# Shaping an antibody interface against a DUF982 protein

The target was a DUF982 domain-containing protein from the Rhizobium/Agrobacterium group.

Target sequence: MHPNEICNPTEIQWQPVIVKLRGGGERTICGPLQGFEILSLHMVSPNSNICANAARCCRLALERKIPPEQARQAFIAATMDQELRAN

Starting antibody Fv, with heavy (H:) and light (L:) chains each numbered sequentially: VH: QVQLVQSGAEVKKPGSSVKVSCKASGYDFTIYLISWVRQAPGQGLEYLGIILPILGSTNYNEKFKGRVTITADKSTSTAYMELSSLRSEDTAVYYCARMDLDDDGDYHPFGVWGQGTMVTVSS VL: DVVMTQSPLSLPVTLGQPASISCRSSQSLLDSDGNNWLYWFQQRPGQSPRRLIYKASNRDSGVPDRFSGSGSGTDFTLKISRVEAEDVGVYYCMQSLGRPYTFGQGTKLEIK

Predicted structure:
């Protein structure tokens, strides 16, 4: 992600979701692509059923098979009580 | 038809680096995770790391952090794994593999494998 | 890291007889939703590995039904109901609950 870019207007977007990082920072997630990145690479417990469902929904939204909002709700459910790995 | 084709065998000296390629075909390369594993002769499998090609984002096995670099070239649908500061114990077959979906739509690692690339490190 | 321990490491079997391979993890692979993040792979001589079983008990597409996986938590088993000549190779369990993904040492299945 570019440091000065909050949301890329050329990418599929959803209403931004704020997630917490281990160690105290926050990251703004603007759409299913960054959601998929988070779920796939940066989760502490990536293979719970909730995380797997969210990753699937993000991928389906990227393939334009479901609305981004459906993937956003799944992403929120997966990340609500988790802190993400920094870096 | 999904296919991963790797570069050919390499012979390297200790202290050098090797870069193995993994060319993907038959699917949208940019949105499927590619993992790398290795297998020393007569030994088991060892995970190195993973990349999401569209973003270039990676996650590495800490055992190899600082020596392994995984990259992807979207224009050629090719992933790369580079291992530096080679030692004799790095002699192994190196594999790339793609995650795939099960019937419930969940991702699972190592669904499609490349053919492997033998890297031999000898003085 | 999660340690995966297989037994036996060498398994000679008479053709047509059953075979059983055990895998034990150093921590539970069972998540809060009841899924076990345990996989089985087969590597025939001279070939790349092939995934057989995902989530402990689900056969991948194209895997013969003589292969079955079972177990939960820390103890898992791969069974071959009737061993065929093409089943010769090394079998690995693997966990994906966390990173790094880790594999068992392998079980070499041979026809005696």
């Amino acid at each position: 992600m570019h440091p000065n870019e909050i949301c890329n207007p050329t990418e599929i977007q959803w209403q931004p979701v704020i997630v917490k990082l281990r160690g105290g920072g926050e990251r703004t997630i603007c759409g299913p692509l960054q959601g998929f990145e988070i779920l796939s690479l940066h989760m502490v417990s990536p293979n719970s059923n909730i995380c797997a469902n969210a990753a699937r929904c993000c991928r389906l939204a990227l393939e334009r098979k479901i609305p981004p909002e459906q993937a956003r709700q799944a992403f929120i459910a997966a990340t609500m009580d988790q802190e993400l790995r920094a870096n | 038809q999904v296919q991963l084709v790797q570069s050919g065998a390499e012979v390297k000296k200790p202290g050098s680096s090797v870069k193995v390629s993994c060319k993907a075909s038959g699917y949208d390369f940019t949105i499927y995770l590619i993992s790398w594993v290795r297998q020393a002769p007569g030994q088991g499998l060892e995970y190195l790391g993973i990349i999401l090609p569209i973003l270039g984002s990676t996650n590495y096995n800490e055992k190899f952090k600082g020596r392994v670099t995984i990259t992807a070239d979207k224009s050629t649908s090719t992933a790369y794994m580079e291992l530096s500061s080679l030692r004799s114990e790095d002699t192994a077959v190196y594999y790339c593999a793609r995650m795939d979906l099960d019937d419930d739509g969940d991702y699972h690692p190592f669904g499609v494998w490349g053919q492997g690339t033998m890297v031999t490190v000898s003085s | 890291d999660v340690v995966m321990t297989q037994s036996p490491l060498s398994l000679p079997v008479t053709l047509g007889q059953p075979a059983s391979i055990s895998c034990r993890s150093s921590q539970s692979l069972l998540d809060s939703d009841g899924n076990n993040w345990l996989y089985w792979f087969q590597q025939r001589p001279g070939q790349s590995p092939r995934r057989l079983i995902y989530k402990a008990s689900n056969r991948d597409s194209g895997v013969p039904d003589r292969f079955s996986g079972s177990g939960s938590g820390t103890d898992f088993t791969l069974k071959i109901s009737r061993v065929e000549a093409e089943d010769v190779g090394v079998y690995y369990c693997m966990q994906s609950l966390g990173r790094p993904y880790t594999f068992g040492q392998g079980t070499k299945l041979e026809i005696k």

All structures and outcomes here were predicted by computer and judged at the interface, not measured.

## Around the target's Phe36 and Glu37

The first mutant was H:L33F + H:G105I. H:Leu33 rested against the target's Phe36, Ser40 and Leu41, while H:Gly105 grazed its Arg56. The modelled interface deteriorated sharply, and the starting design remained the current lead. No reliable binding pose emerged. Both edits added bulk, so crowding was plausible, though either could have been responsible.

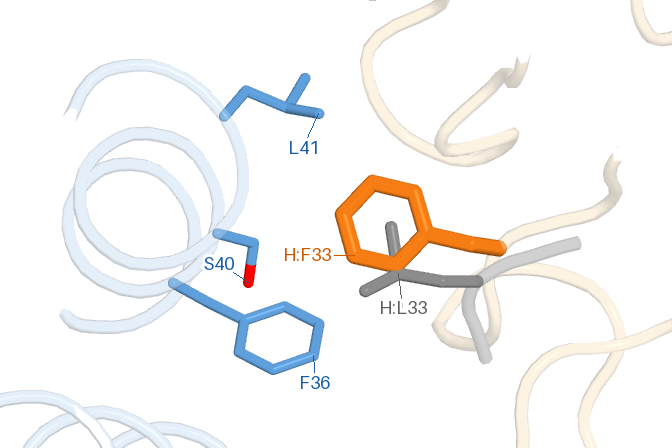
H:L33F beside target Phe36, Ser40 and Leu41, with the old side chain in gray, the new one in orange and target residues in blue. In every panel, a dashed line is a polar contact in that particular model; a bond that most other predictions lack is treated as absent in the text.

Next came H:L52K + H:I54R + L:L97E. H:Leu52 lay against target Phe36 and Glu37, H:Ile54 met target Leu33, and L:Leu97 brushed target Pro46 and Asn47. Predicted affinity was far lower, and the antibody could not be placed with confidence. Putting charges against the target's hydrophobic Leu33 and Phe36 was a likely cost.

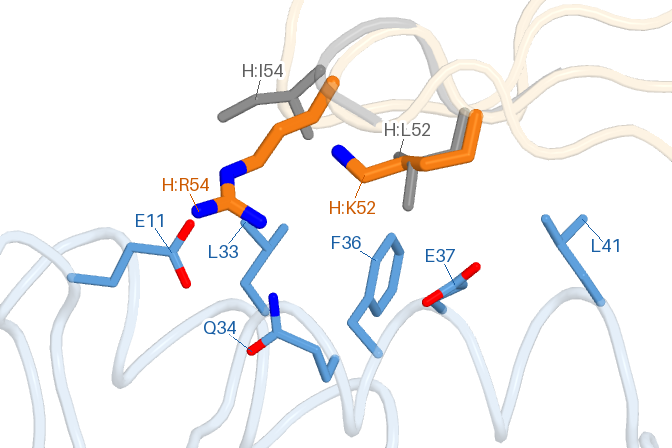
H:L52K + H:I54R overlaid on the earlier pose, near target Leu33, Phe36 and Glu37.

In H:Y32I + H:S57I + L:D31N, the outgoing tyrosine had leaned on target Arg59, the serine had hydrogen-bonded to target Glu37, and the aspartate had skimmed the target's Asn47–Asn49 loop. The modelled interface became much worse, with no trustworthy pose to inspect. Isoleucine cannot replace serine's side-chain hydrogen bond, which may have contributed.

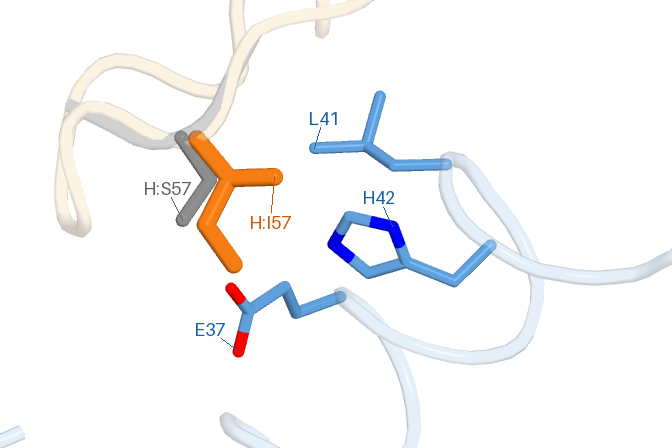
H:S57I overlaid on the earlier pose, with target Glu37, Leu41 and His42.

## The light chain beside the target's Asn47

L:L97N changed only the leucine at the fringe of target Pro46 and Asn47. Predicted affinity was essentially unchanged, so the starting design stayed. Asparagine made the same glancing contacts, suggesting that this position was too peripheral for the polarity change to matter.

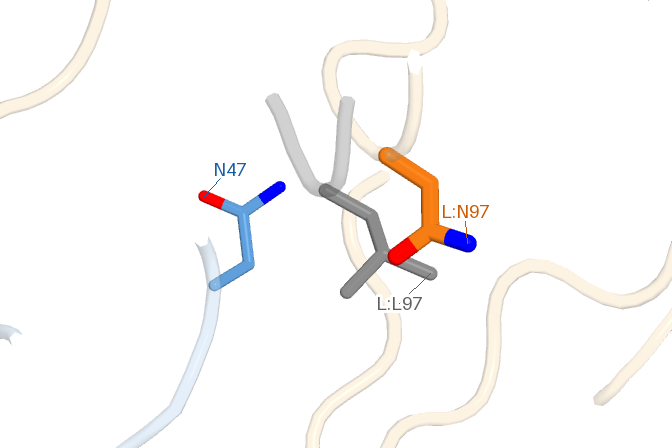
L:L97N next to target Asn47.

## Heavy-chain loops along the target's helices

H:I54Y + H:T58H + H:D104Q spanned CDR-H2 and CDR-H3. H:Ile54 sat against target Leu33, H:Thr58 lightly touched target Leu41 and His42, and the backbone of H:Asp104 hydrogen-bonded to target Arg56. The modelled interface improved, and this mutant became the current lead.

H:Tyr54 still met target Leu33, while H:His58 and H:Gln104 only brushed target Leu41 and Arg56, respectively. H:Asn59 lost a hydrogen bond to the backbone of target Leu41. These contacts did not explain the gain.

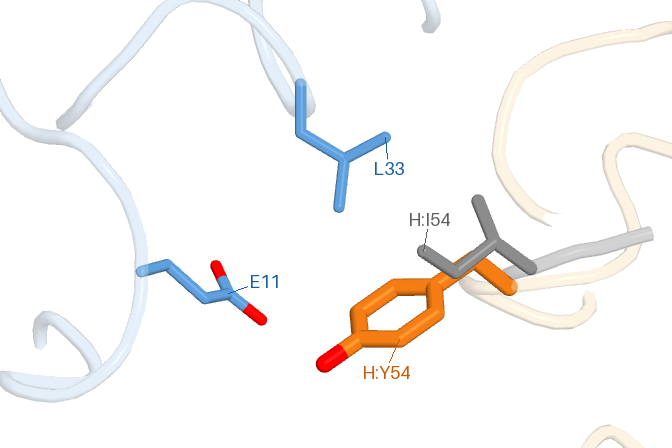
H:I54Y with target Glu11 and Leu33.

H:Q104D put aspartate back in place of the glutamine that grazed target Arg56. Predicted affinity fell steeply. H:Asp104 held no consistent contact, and the backbone of neighboring H:Gly105 lost a hydrogen bond to target Arg59. New contacts from H:Ile31 to target Leu33, and from H:Tyr54 to target Asn8 and Glu11, did not compensate. Glutamine was therefore preferred in this background, perhaps through its effect on how the loop sat.

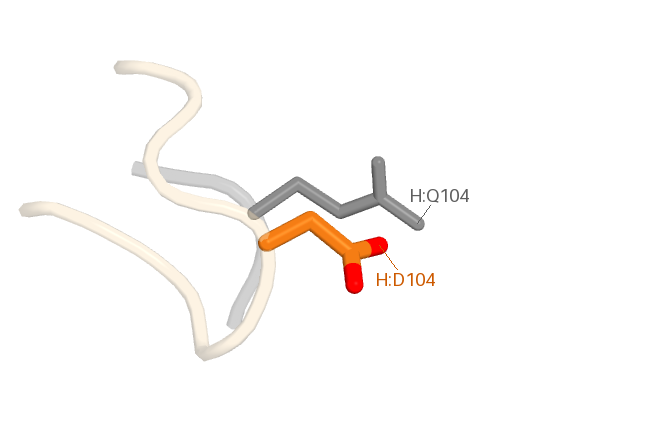
H:Q104D, with no target residue near enough to draw.

The next mutant combined H:I50Y + H:S57H + H:Y107A. H:Ile50 just reached target Leu41, H:Ser57 hydrogen-bonded to target Glu37, and H:Tyr107 lay against target Phe36 and Arg59, hydrogen-bonding to the latter. The result was a large deterioration of the modelled interface and no dependable pose. Larger residues at H:50 and H:57 may have crowded the helix, but their effects could not be separated from the loss of the tyrosine.

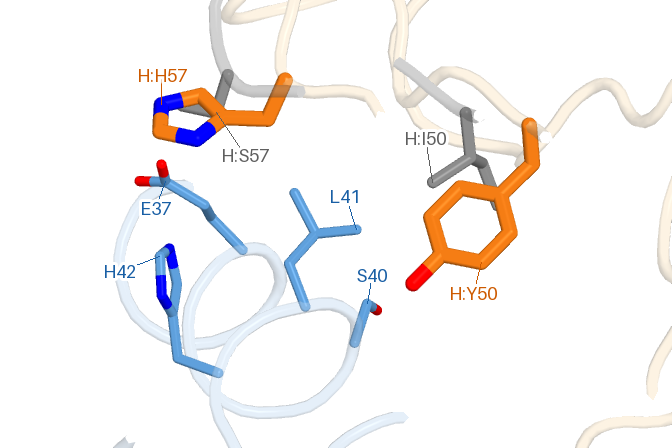
H:S57H + H:I50Y near target Glu37, Ser40, Leu41 and His42.

H:Y107E replaced only that tyrosine beside target Phe36 and Arg59. Predicted affinity was lower. The glutamate still touched Phe36 and formed a salt bridge with Arg59, while H:Tyr32 and H:Tyr54 gained packing against target Arg59 and Glu11, respectively. Holding a charge beside a hydrophobic ring may have cost more than the salt bridge returned.

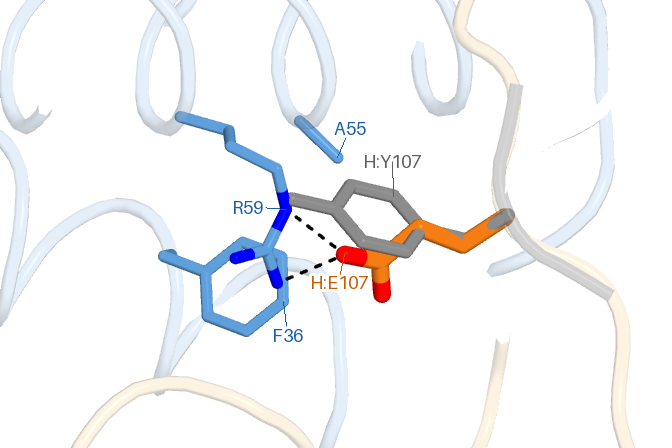
H:Y107E among target Phe36, Ala55 and Arg59.

H:Y54V + H:G105S altered the tyrosine resting on target Leu33 and the glycine whose backbone hydrogen-bonded to target Arg59. The modelled interface deteriorated. H:Val54 kept the Leu33 contact, but H:Ser105 settled against target Arg56, and Arg59 bonded to the backbone of H:Ile31 instead. Glycine permits backbone shapes that other residues resist, so its loss might have mattered, although neither edit was tested alone.

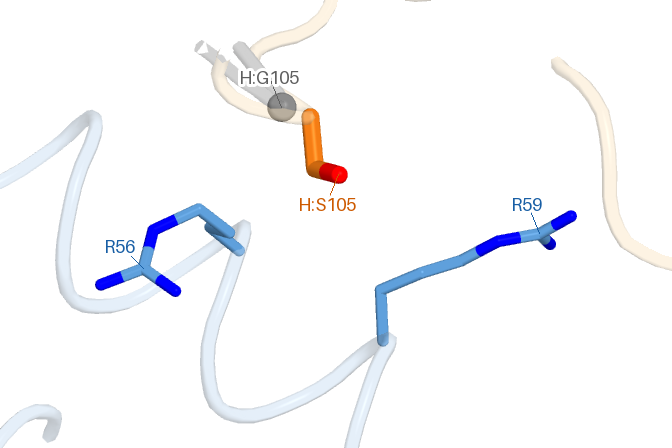
H:G105S with target Arg56 and Arg59.

Then came H:L52I + H:H58Y + H:D106R. H:Leu52 contacted target Phe36 and Glu37, H:His58 skimmed target Leu41, and H:Asp106 formed a salt bridge with target Arg56. Predicted affinity dropped a long way, and the pose was uncertain. Arginine could have repelled Arg56, and isoleucine's branching could have disturbed the fit against Phe36.

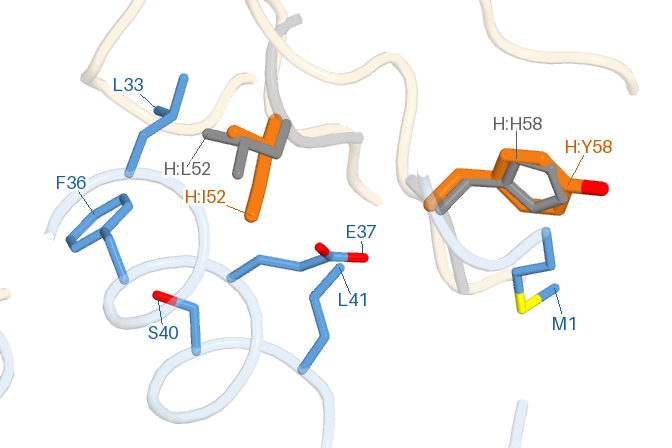
H:L52I + H:H58Y near target Leu33, Phe36, Glu37 and Leu41.

H:D106H + H:Y107S exchanged both the aspartate paired with target Arg56 and the tyrosine against target Phe36 and Arg59. Predicted affinity was higher, and both edits entered the current lead.

H:His106 hydrogen-bonded to target Asn49 and the backbone of target Asn47, and rested on target Ala52. H:Ser107 had no lasting contact, but target Arg59 gained hydrogen bonds with H:Tyr32 and the H:Ile31 backbone, plus packing with H:Tyr32. H:Gly105 lost its bond to that arginine, and H:Leu55 lost contact with target Leu33. The new loop contacts and closer CDR-H1 engagement probably outweighed the losses, with credit belonging to the pair.

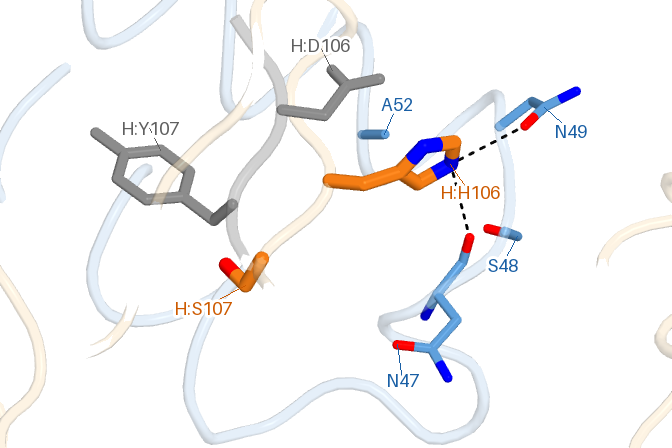
H:D106H + H:Y107S with target Asn47, Ser48, Asn49 and Ala52, the old binder overlaid on the new pose.

## The light chain and the target's backbone

L:D33N + L:R99H changed two residues that hydrogen-bonded to the target's backbone, L:Asp33 at Asn49 and L:Arg99 at Leu41. The arginine also lay near the like charge of target Arg85. The modelled interface deteriorated severely. L:Asn33 stayed against Asn49 without the hydrogen bond, and L:His99 made no stable contact. Losing these bonds apparently cost more than any relief from charge repulsion.

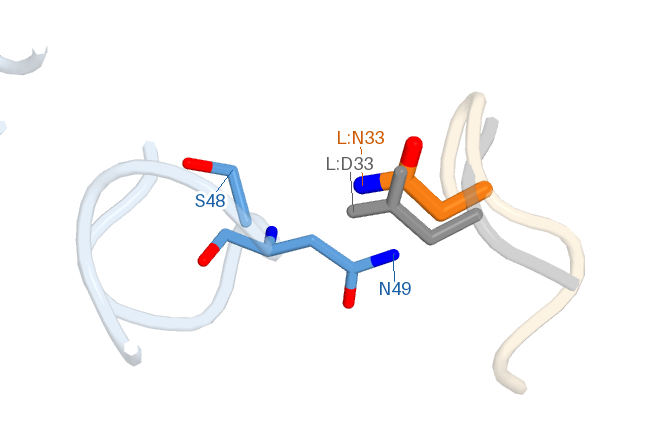
L:D33N beside target Ser48 and Asn49.

## The surface from target Leu33 to Arg59

H:Y54G removed a side chain that touched target Glu11, Leu33 and Gln34 and hydrogen-bonded to Glu11. The modelled interface improved, making this the current lead.

H:Gly54 scarcely reached target Leu33, but H:Leu52 now packed there, and H:Ile31 met target Leu62. H:Leu33 traded target Ser40 and Leu41 for Phe36. Removing the ring seemed to let other residues settle onto hydrophobic partners, showing how a well-connected side chain might still hinder the overall fit.

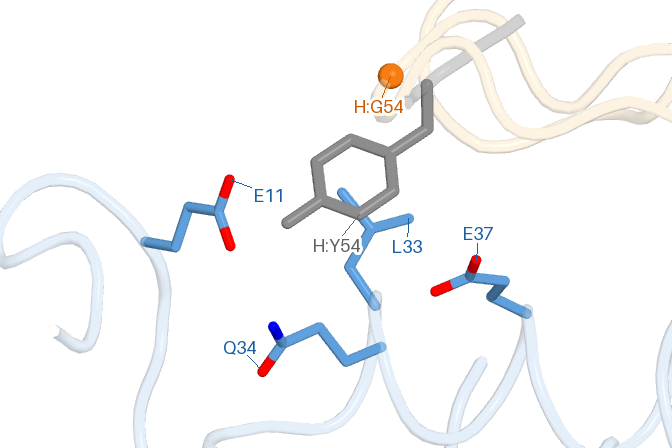
H:Y54G with target Glu11, Leu33, Gln34 and Glu37.

H:L101S shortened a leucine nestled against target Phe36, Ala55 and Arg59. Predicted affinity held about level, and the current lead kept its leucine. Serine only grazed Arg59, which also lost its packing with H:Ile31 and its hydrogen bond with H:Tyr32, while H:Leu52 left target Leu33. The contacts gave no clear reason why this cost so little.

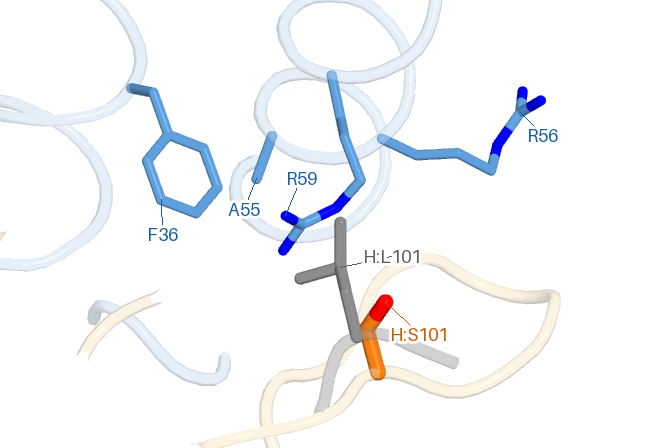
H:L101S among target Phe36, Ala55, Arg56 and Arg59.

H:L33H + L:L30V replaced a heavy-chain leucine on target Phe36 and a light-chain leucine with no regular target contact. This mutant had lower predicted affinity. H:His33 still touched Phe36 and added a hydrogen bond to target Ser40, but H:Leu101 lost its Phe36 contact. Since L:Val30 also stayed clear of the target, the polar ring in a hydrophobic patch was the likelier cause, though unproven.

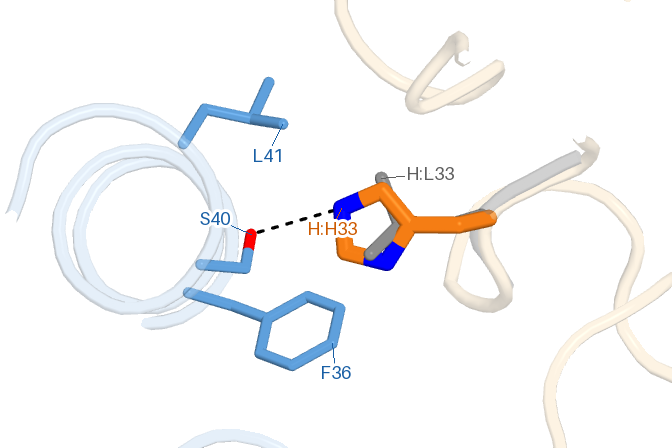
H:L33H beside target Phe36, Ser40 and Leu41.

In H:I31D + H:L55M + H:S57I, the isoleucine had contacted target Arg59 and Leu62, the leucine had covered target Leu33, Gln34 and Glu37, and the serine had hydrogen-bonded to that glutamate. The modelled interface was far poorer, without a credible pose. Charge beside Leu62 and loss of the serine hydroxyl were both plausible causes.

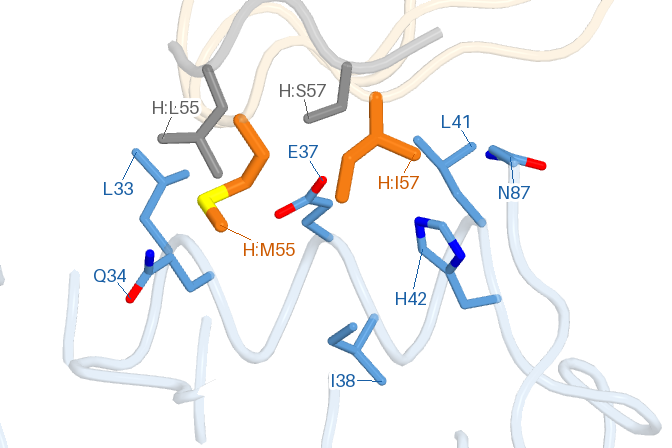
H:L55M + H:S57I overlaid on the earlier pose, near target Leu33, Gln34, Glu37 and Leu41.

## CDR-L3 at the target's Asn47

L:S96T added a methyl group to a residue whose backbone hydrogen-bonded to target Asn47. Predicted affinity stayed about the same, and the edit was not carried forward. Threonine kept the bond, presumably because it did not depend on the side chain.

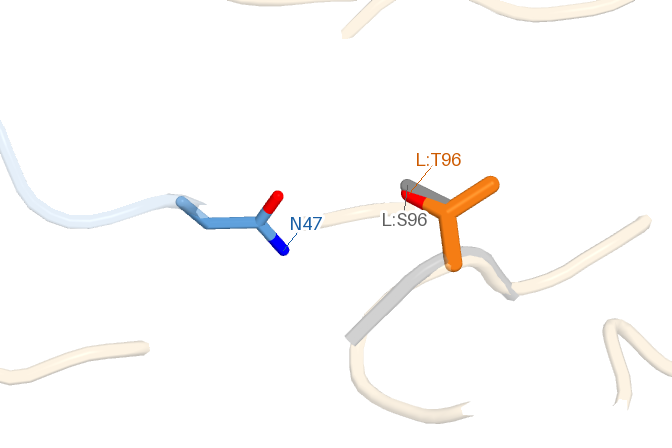
L:S96T next to target Asn47.

## The interface as a whole

The best design overall was the lead established by H:Y54G. Relative to the start, it carried H:I54G + H:T58H + H:D104Q + H:D106H + H:Y107S. Its predicted affinity was far higher, and its interface was modelled with confidence.

Final sequences: VH: QVQLVQSGAEVKKPGSSVKVSCKASGYDFTIYLISWVRQAPGQGLEYLGIILPGLGSHNYNEKFKGRVTITADKSTSTAYMELSSLRSEDTAVYYCARMDLDDQGHSHPFGVWGQGTMVTVSS VL: DVVMTQSPLSLPVTLGQPASISCRSSQSLLDSDGNNWLYWFQQRPGQSPRRLIYKASNRDSGVPDRFSGSGSGTDFTLKISRVEAEDVGVYYCMQSLGRPYTFGQGTKLEIK

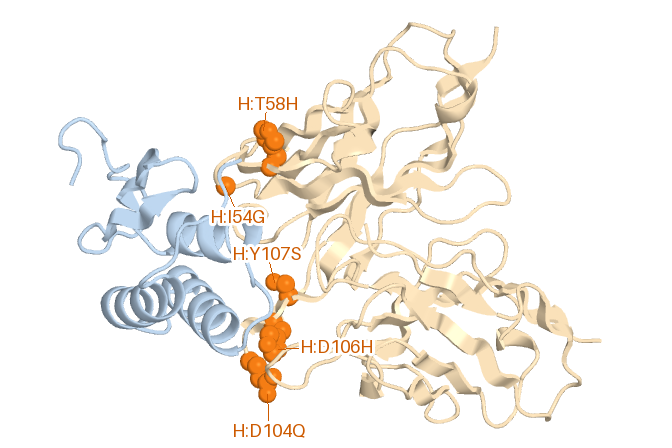
The final complex, with the target in pale blue, the binder in pale orange and side chains that differ from the start as orange spheres.

The predictions favored hydrophobic cover for the target's Leu33, Phe36 and Leu62, supplied by H:Leu33, H:Leu52, H:Leu55 and H:Ile31. Around that patch, they favored hydrogen-bonding partners: H:Ser57 for target Glu37, H:Tyr32 for target Arg59, H:His106 and L:Asp33 for the target's Asn47–Asn49 loop, and L:Arg99 for the target's backbone at Ser40 and Leu41. Much of this evidence came from combined edits, so individual contributions remained uncertain.

Small residues also had a place in the models, with glycine preferred to tyrosine at H:54 and serine suiting H:107 alongside H:His106. Glutamine beat aspartate at H:104, and both mutants that replaced H:Gly105 fared worse. Positions H:101, L:96 and L:97 each tolerated the edit tested there alone.

The predictions argued against charged or polar rings and charged side chains pressed into the hydrophobic patch, extra bulk at H:33 or H:57, and giving up the light chain's hydrogen bonds to the target's backbone.